Client: What is the starting design, and how does it sit on its target?

Consultant: It is an 86-residue minibinder against a Tir chaperone (CesT) family protein from Comamonadaceae.

Target sequence: MSLSYEDVLKEFAHHVGLDSEALLRTEEVLIDGFPIGLQLEGSPVSGDVLFFTTLGTPTSEHLDRIARTLLEANNFWVGTGGCTIGLQQETKAVTLCGRIAIDAALTGESLAALLSGFVDTAAFWKAFVEGTPADGGAAPLMPPHMGLRA

Starting design: SRERAERALRLELEQAEFLRASLADQAGEDAEVTMDADIDFDDDDDGTARAEIELTIRYNDGGEEVLNFRFERYFDDNERRFQPAQ

Modelled complex:
């Protein structure tokens, strides 16, 4: 017996302390400051829940330096915890997205655990994509332009 | 819980090791890439775990570049992590 998309989101909201009516209206949640979008794909009882966020919009030069690593992370999902890093053509935003089937295993609690892991993965790759020191003082994360000098 | 926080930080370490290996492979003979990582636990108050991860790229010409990552997780899976989008 599986929950519908709406029921999963209601259970999730209750589990994490959010207003379920607001969540269903916006289909967005902040997790550790990451705006996470949620979306139904297909049937509300047998389709998928999509979840996504952005990791940053690097300059073209920086993107060229890191793109190989990002593709390698996607390969068989070995570096992305089962999620996909993408590049939006129009905005050049680097994205992270995932999907999970609506079935008996998906509950409000399991969605919360899934999204927690998703954000942990997003935090790592955002730091890599943006090249920002995690706490603002560590020299020198700077140039992660650090795809290698060569 | 403590276990949950540790598991989250170990995911970060796994991703950092993947990054180290990718950079090392890209560098070939031009550089060596090493990782130094540490996880510390602080049980005071709400309890936290912190990971500090340092990747060092040492080029054959003596140049050196360092990538630093710091992550923190509370033992509680608390409401502060999840907030409304408004």
């Amino acid at each position: 017996m599986s929950l519908s998309y709406e029921d999963v989101l209601k259970e999730f909201a209750h589990h994490v302390g959010l207003d379920s009516e607001a969540l269903l209206r916006t289909e967005e949640v902040l997790i550790d400051g990451f705006p996470i979008g949620l979306q139904l794909e297909g049937s509300p009882v047998s389709g998928d829940v999509l979840f996504f966020t952005t990791l940053g919009t690097p300059t073209s030069e920086h993107l060229d330096r890191i793109a190989r690593t990002l593709l390698e992370a996607n390969n068989f999902w070995v570096g992305t915890g089962g999620c996909t890093i993408g590049l939006q053509q129009e905005t050049k935003a680097v994205t992270l997205c995932g999907r999970i089937a609506i079935d008996a295993a998906l509950t409000g609690e399991s969605l919360a655990a899934l999204l927690s892991g998703f954000v942990d993965t997003a935090a790592f790759w955002k730091a890599f994509v943006e090249g920002t020191p995690a706490d603002g003082g560590a020299a020198p994360l700077m140039p992660p332009h650090m795809g290698l000098r060569a | 819980s403590r276990e949950r926080a540790e598991r989250a930080l170990r995911l970060e370490l796994e991703q950092a090791e993947f990054l180290r290996a990718s950079l090392a492979d890209q560098a070939g003979e031009d550089a060596e890439v090493t990782m130094d990582a540490d996880i510390d636990f602080d049980d005071d108050d709400d309890g936290t775990a912190r990971a500090e991860i340092e990747l060092t790229i040492r080029y054959n010409d003596g140049g050196e570049e360092v990538l630093n990552f710091r992550f923190e997780r509370y033992f509680d899976d608390n409401e502060r992590r999840f907030q409304p989008a408004q």

The structures and binding changes here are all computed, not measured. The binder's first helix and third strand cover a largely hydrophobic patch around target F124, W125 and F128. Binder R81 and Q83, in a loop, make backbone hydrogen bonds with target D32 and L30, while binder Y59 lies against L148 and R149 in the target's tail.

Client: Binder Q15, in the first helix, hydrogen-bonds to target T121 and touches F124. How does predicted affinity change with Q15L?

Consultant: Predicted affinity rises. L15 gives up the hydrogen bond and rests against target G79 and F124. A nonpolar side chain probably suits this aromatic neighborhood better than an amide, which must shed water to be buried. This becomes the working design.

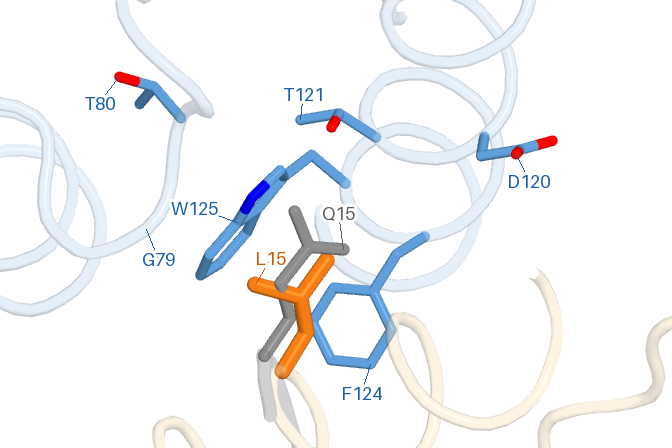
Q15L near target G79, T121 and F124, with the old side chain gray, the new one orange and target residues blue. Only one of the repeated predictions is pictured each time, with dashes for its possible hydrogen bonds; a bond that most other predictions lack is treated as absent in the text.

Client: Binder R81 touches target S116 and forms salt bridges with D32 and D120. If the working design acquires R81K, which way would binding move?

Consultant: Downward, the model predicts. K81 keeps the backbone bond to D32, but the salt bridges and S116 contact pass to binder R80, and binder A16 leaves target F124. Arginine's broad charged tip may span the acids better than lysine's, though with R80 stepping in, the contacts only partly explain the drop. R81 stays.

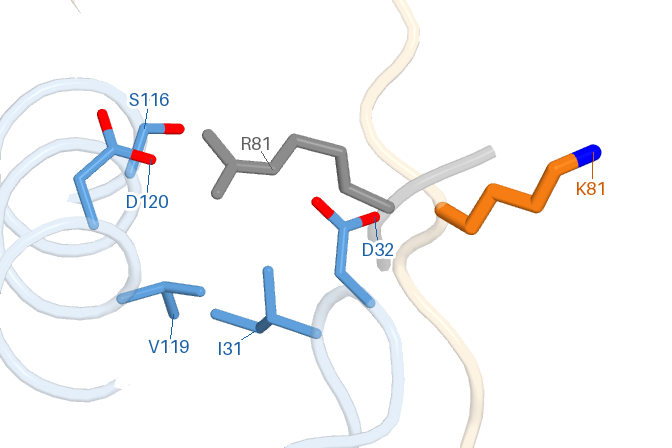
R81K beside target D32, S116 and D120.

Client: Binder E12 sits close to target D120, while binder A21 and R70 make no lasting target contact. Is the E12Q, A21Q, R70D variant a stronger binder?

Consultant: Yes, it is predicted to be stronger. Q12 hydrogen-bonds to the backbone of D120, and Q21 and D70 stay clear of the target. Relief of repulsion between neighboring acids is a plausible reason, but the mutations arrive together, so none can take the credit alone. All three join Q15L in the working design.

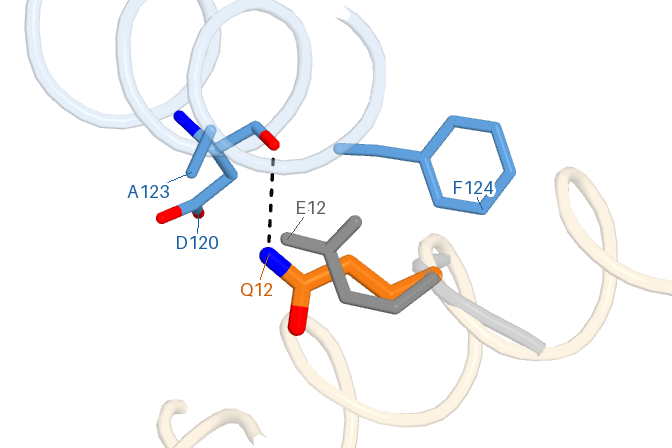
E12Q near target D120, A123 and F124.

Client: Binder D25 starts out near target E72, but has no consistent partner in the working design. Is D25S an upgrade?

Consultant: No, it is a predicted sideways move. S25 finds no partner either, so there may be little repulsion left to relieve. The working design keeps D25.

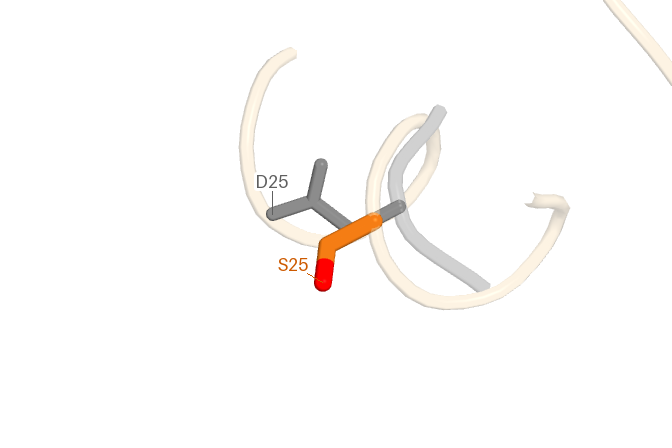
D25S, with no target residue close enough to draw.

Client: Binder L55, in the second strand, has no regular contact with the target. What does L55I do to predicted affinity?

Consultant: Predicted affinity holds steady. I55 also stays off the target, and although binder E65 loses touch with target R149, this conservative swap seems to matter little. It is not carried forward.

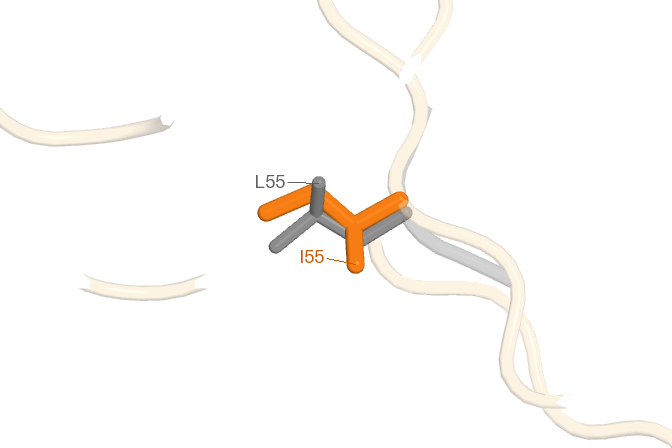
L55I, with no target residue within drawing range.

Client: Binder A16 touches target F124, R81 bridges D32 and D120, and F82 nestles among F12, V16 and I31. Where would A16G, R81K and F82I take binding?

Consultant: Probably nowhere; the prediction stays flat, though the pose shifts. G16 only grazes F124, K81 leaves the D32 salt bridge to binder R80, and I82 meets target V16, L18 and I31. Since R81K alone lowers predicted affinity, the other mutations or the shift may compensate, but the contacts don't show how. The working design is unchanged.

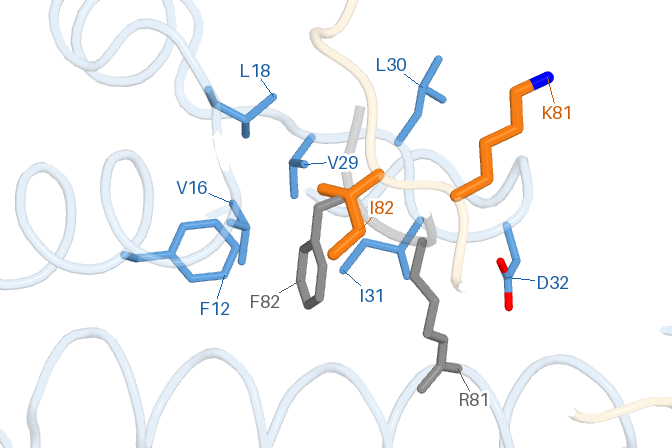
F82I and R81K near target F12, V16, L18, I31 and D32.

Client: Binder L15 lies against target G79 and F124, R58 has no stable partner, and R81 pairs with D32 and D120. Does the L15Q, R58E, R81K variant bind more strongly?

Consultant: No, it is modelled as a weaker binder. Q15 still touches F124 and hydrogen-bonds to the G79 backbone, E58 stays out of contact, and K81 forms no salt bridge. That agrees with the separate predictions favoring leucine at 15 and arginine at 81, while the effect of R58E is unknown. None is kept.

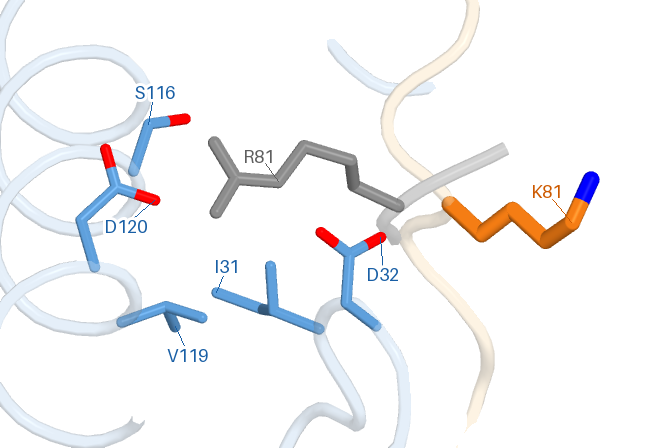
R81K with target I31, D32, S116 and D120.

Client: Is R81T, which replaces that same arginine between target D32 and D120, an improvement on the working design?

Consultant: No, it is a predicted downgrade. T81 keeps the backbone bond to D32, but is short and uncharged. Binder R80 takes over D32 and S116 without bridging to D120. Backbone pairing and a neighboring arginine apparently do not make up for R81, which stays.

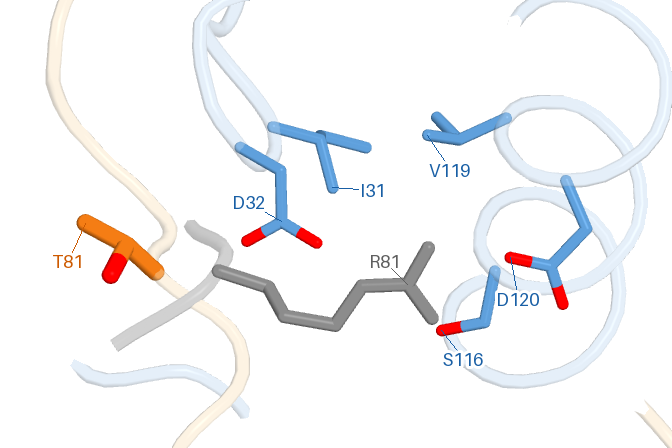
R81T near target D32, S116 and D120.

Client: In the third strand, binder E65 touches target R149 and V66 skims A134, while R81 holds its salt bridges in the loop. How does predicted affinity respond to E65D, V66L and R81A?

Consultant: Predicted affinity falls. D65 moves to target P140, L66 just brushes A138, and A81 retains only backbone-mediated bonds to D32. Losing the arginine is a likely contributor, even with binder R80 pairing with D32, but the strand mutations could share the cost. The working design stands.

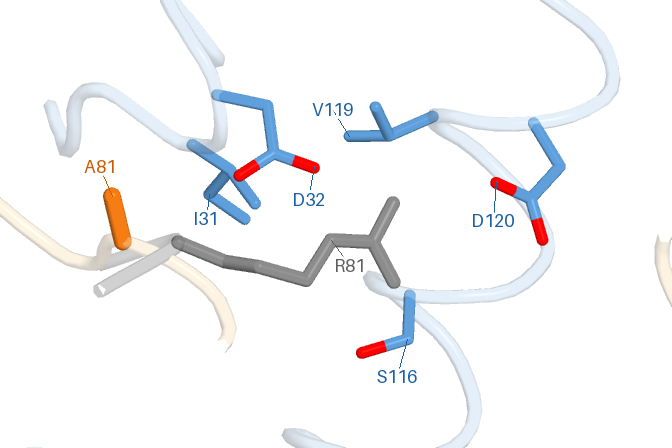
R81A beside target I31, D32 and D120.

Client: Binder E64, in the third strand, makes no sustained target contact. With E64V, which direction would binding go?

Consultant: Most likely it stays level in the model. V64 doesn't engage the target either, and added hydrophobicity presumably offers little without a surface to bury it against. E64 remains.

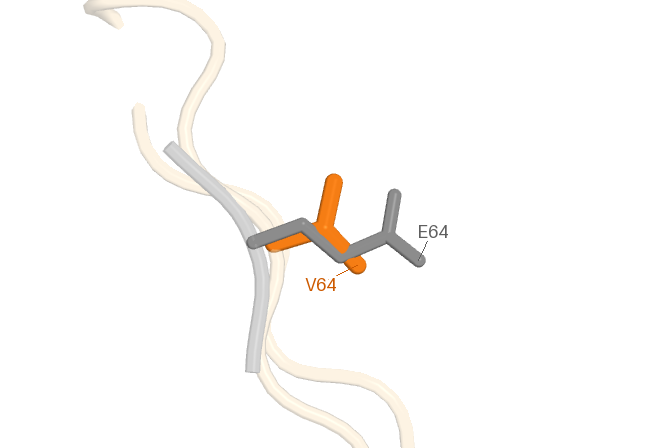
E64V, with no target residue near enough to show.

Client: Binder L23 grazes target T69 and L148, A27 grazes M146, and F71 rests on A123 and F124. Is the L23Y, A27I, F71I variant stronger?

Consultant: No, it is predicted to be far weaker. Y23 reaches target F128, but I27 has no lasting contact and I71 merely brushes D120. Binder A16 also leaves F124, and binder F69 leaves F128. Larger helix side chains and the missing ring at 71 may together disturb the fit over the aromatic patch. All three are dropped.

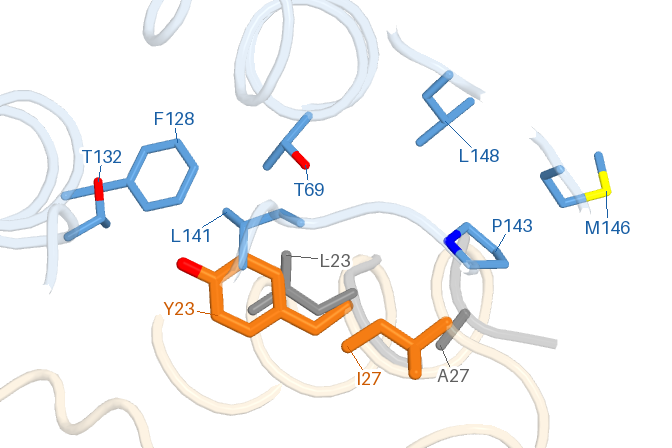
L23Y and A27I near target T69, F128, M146 and L148.

Client: Binder F18 contacts target E72, A73, V78 and W125, E65 touches R149, and F69 covers F124, A127 and F128. Do F18V, E65W and F69W upgrade the working design?

Consultant: No, the prediction is a downgrade. V18 keeps much of its site and adds G79, but loses E72. W65 turns to target P133, and W69 trades F128 for A123, while binder F71 loses A123 and F124. The larger ring may crowd out its neighbor, though no mutation is isolated here. None carries forward.

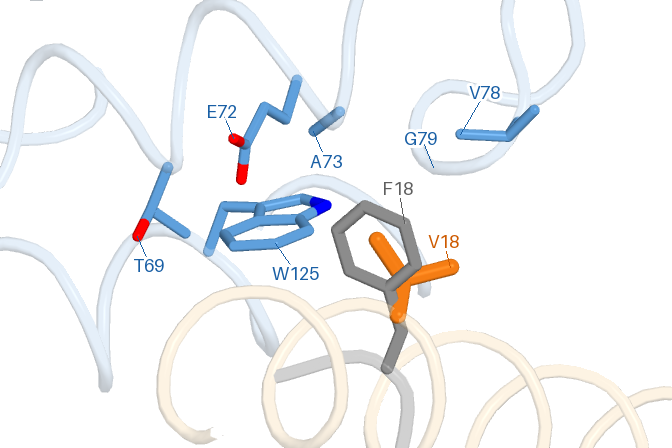
F18V among target E72, A73, V78, G79 and W125.

Client: Binder Q26, in the first helix, leans against target R68 and hydrogen-bonds to T69. What happens to predicted affinity with Q26L?

Consultant: It falls. L26 still touches R68 but cannot hydrogen-bond to T69. The same substitution helps at 15, beside an aromatic ring, whereas this polar edge appears to reward an amide. Q26 stays.

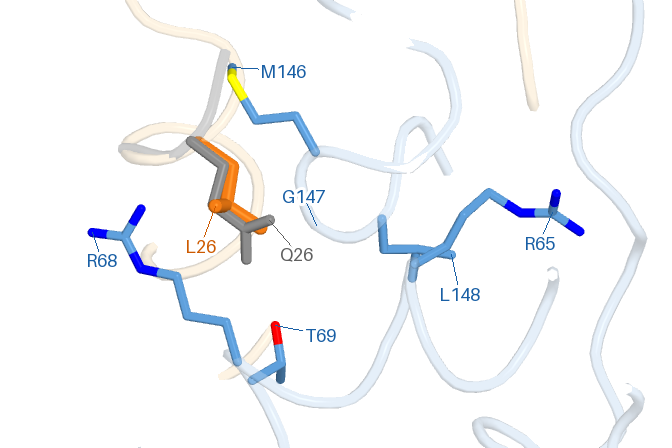
Q26L near target R65, R68 and T69.

Client: Binder Q12 bonds to the target D120 backbone, L67 touches F128, and R81 pairs with D32 and D120. Which way would Q12L, L67V and R81N move binding?

Consultant: Sharply downward, by the prediction. L12 touches D120 without the hydrogen bond, V67 falls short of F128, and N81 makes no salt bridge. Binder A16 and F69 also lose F124 and F128, respectively. Polar and hydrophobic losses probably add up, and the working design stays as it is.

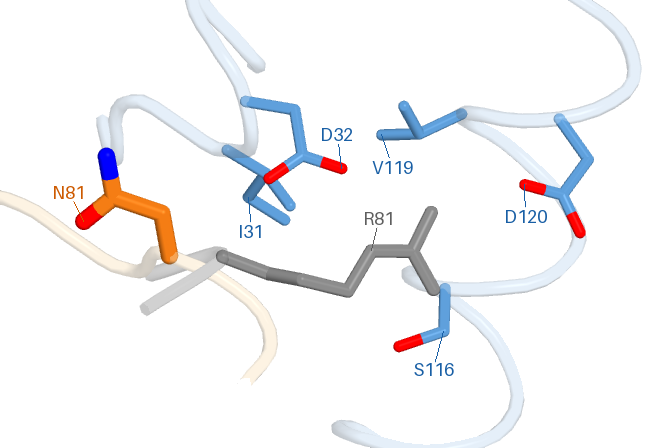
R81N beside target D32, S116 and D120.

Client: Binder F18 sits against target E72, A73, V78 and W125, L19 against F124 and F128, and D30 against M146. Is the F18L, L19Y, D30Y variant a stronger binder?

Consultant: No, it is expected to be much weaker. L18 retains only V78, and Y30 shifts to target G147. Y19 keeps F124 and F128, but binder F69 loses F128. Poorer filling at 18 and crowding at 19 are both plausible and cannot be separated. These mutations are set aside.

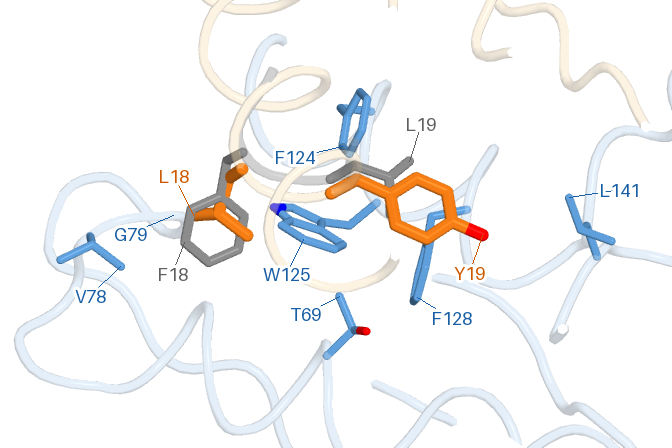
F18L and L19Y near target V78, F124, W125 and F128.

Client: Binder F18 and L19 cover the patch around target W125 and F124, and F82 contacts F12, V16 and I31. Are F18S, L19V and F82E an upgrade?

Consultant: No, they are a large predicted downgrade, and the binder adopts a different pose. S18 hardly reaches target E72, V19 moves to E72 and W125, and E82 has no firm contact. Making both hydrophobic anchors polar probably removes much of what positions the binder. The working design is retained.

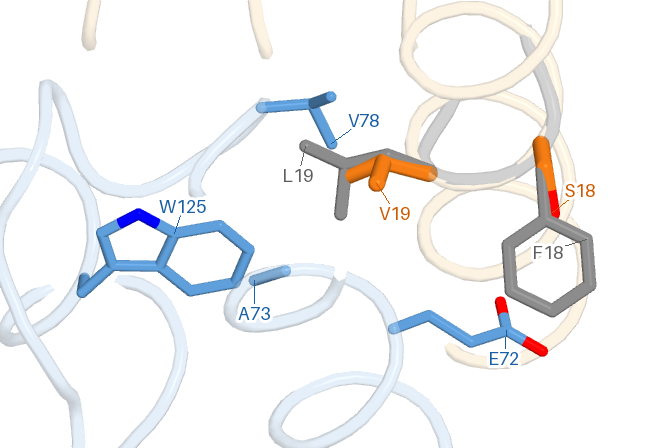
L19V and F18S near target E72, A73, V78 and W125, with the old binder laid onto the new pose.

Client: Which design is best overall?

Consultant: The one carrying E12Q, Q15L, A21Q and R70D. Its predicted binding is far better than the starting design's, and its interface is modelled with confidence.

Final design: SRERAERALRLQLELAEFLRQSLADQAGEDAEVTMDADIDFDDDDDGTARAEIELTIRYNDGGEEVLNFDFERYFDDNERRFQPAQ

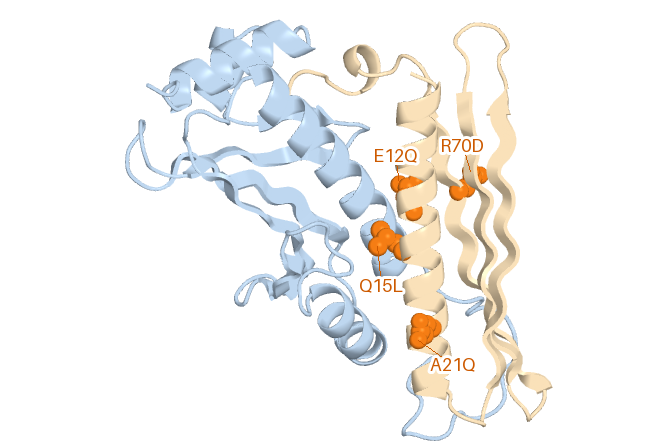
The final complex, with the target pale blue, the binder pale orange and side chains that differ from the start as orange spheres.

Client: What does this target want from a binder?

Consultant: The predictions favor a close hydrophobic fit over target F124, W125 and F128, supplied by binder L15, F18, L19, L67, F69 and F71. Of these, only leucine at 15 is supported by a single mutation. Binder 82 appears to need a hydrophobic side chain facing target V16 and I31, and isoleucine is tolerated in one combination.

Around that core, they favor arginine at binder 81 for target D32 and D120, glutamine at 26 for T69 and, less certainly, a neutral amide at 12 beside D120. They argue against stripping out those polar contacts, making the anchors polar, or resizing several core side chains at once. The mutations at binder 25, 55 and 64, which lack steady target contact, offer no predicted gain.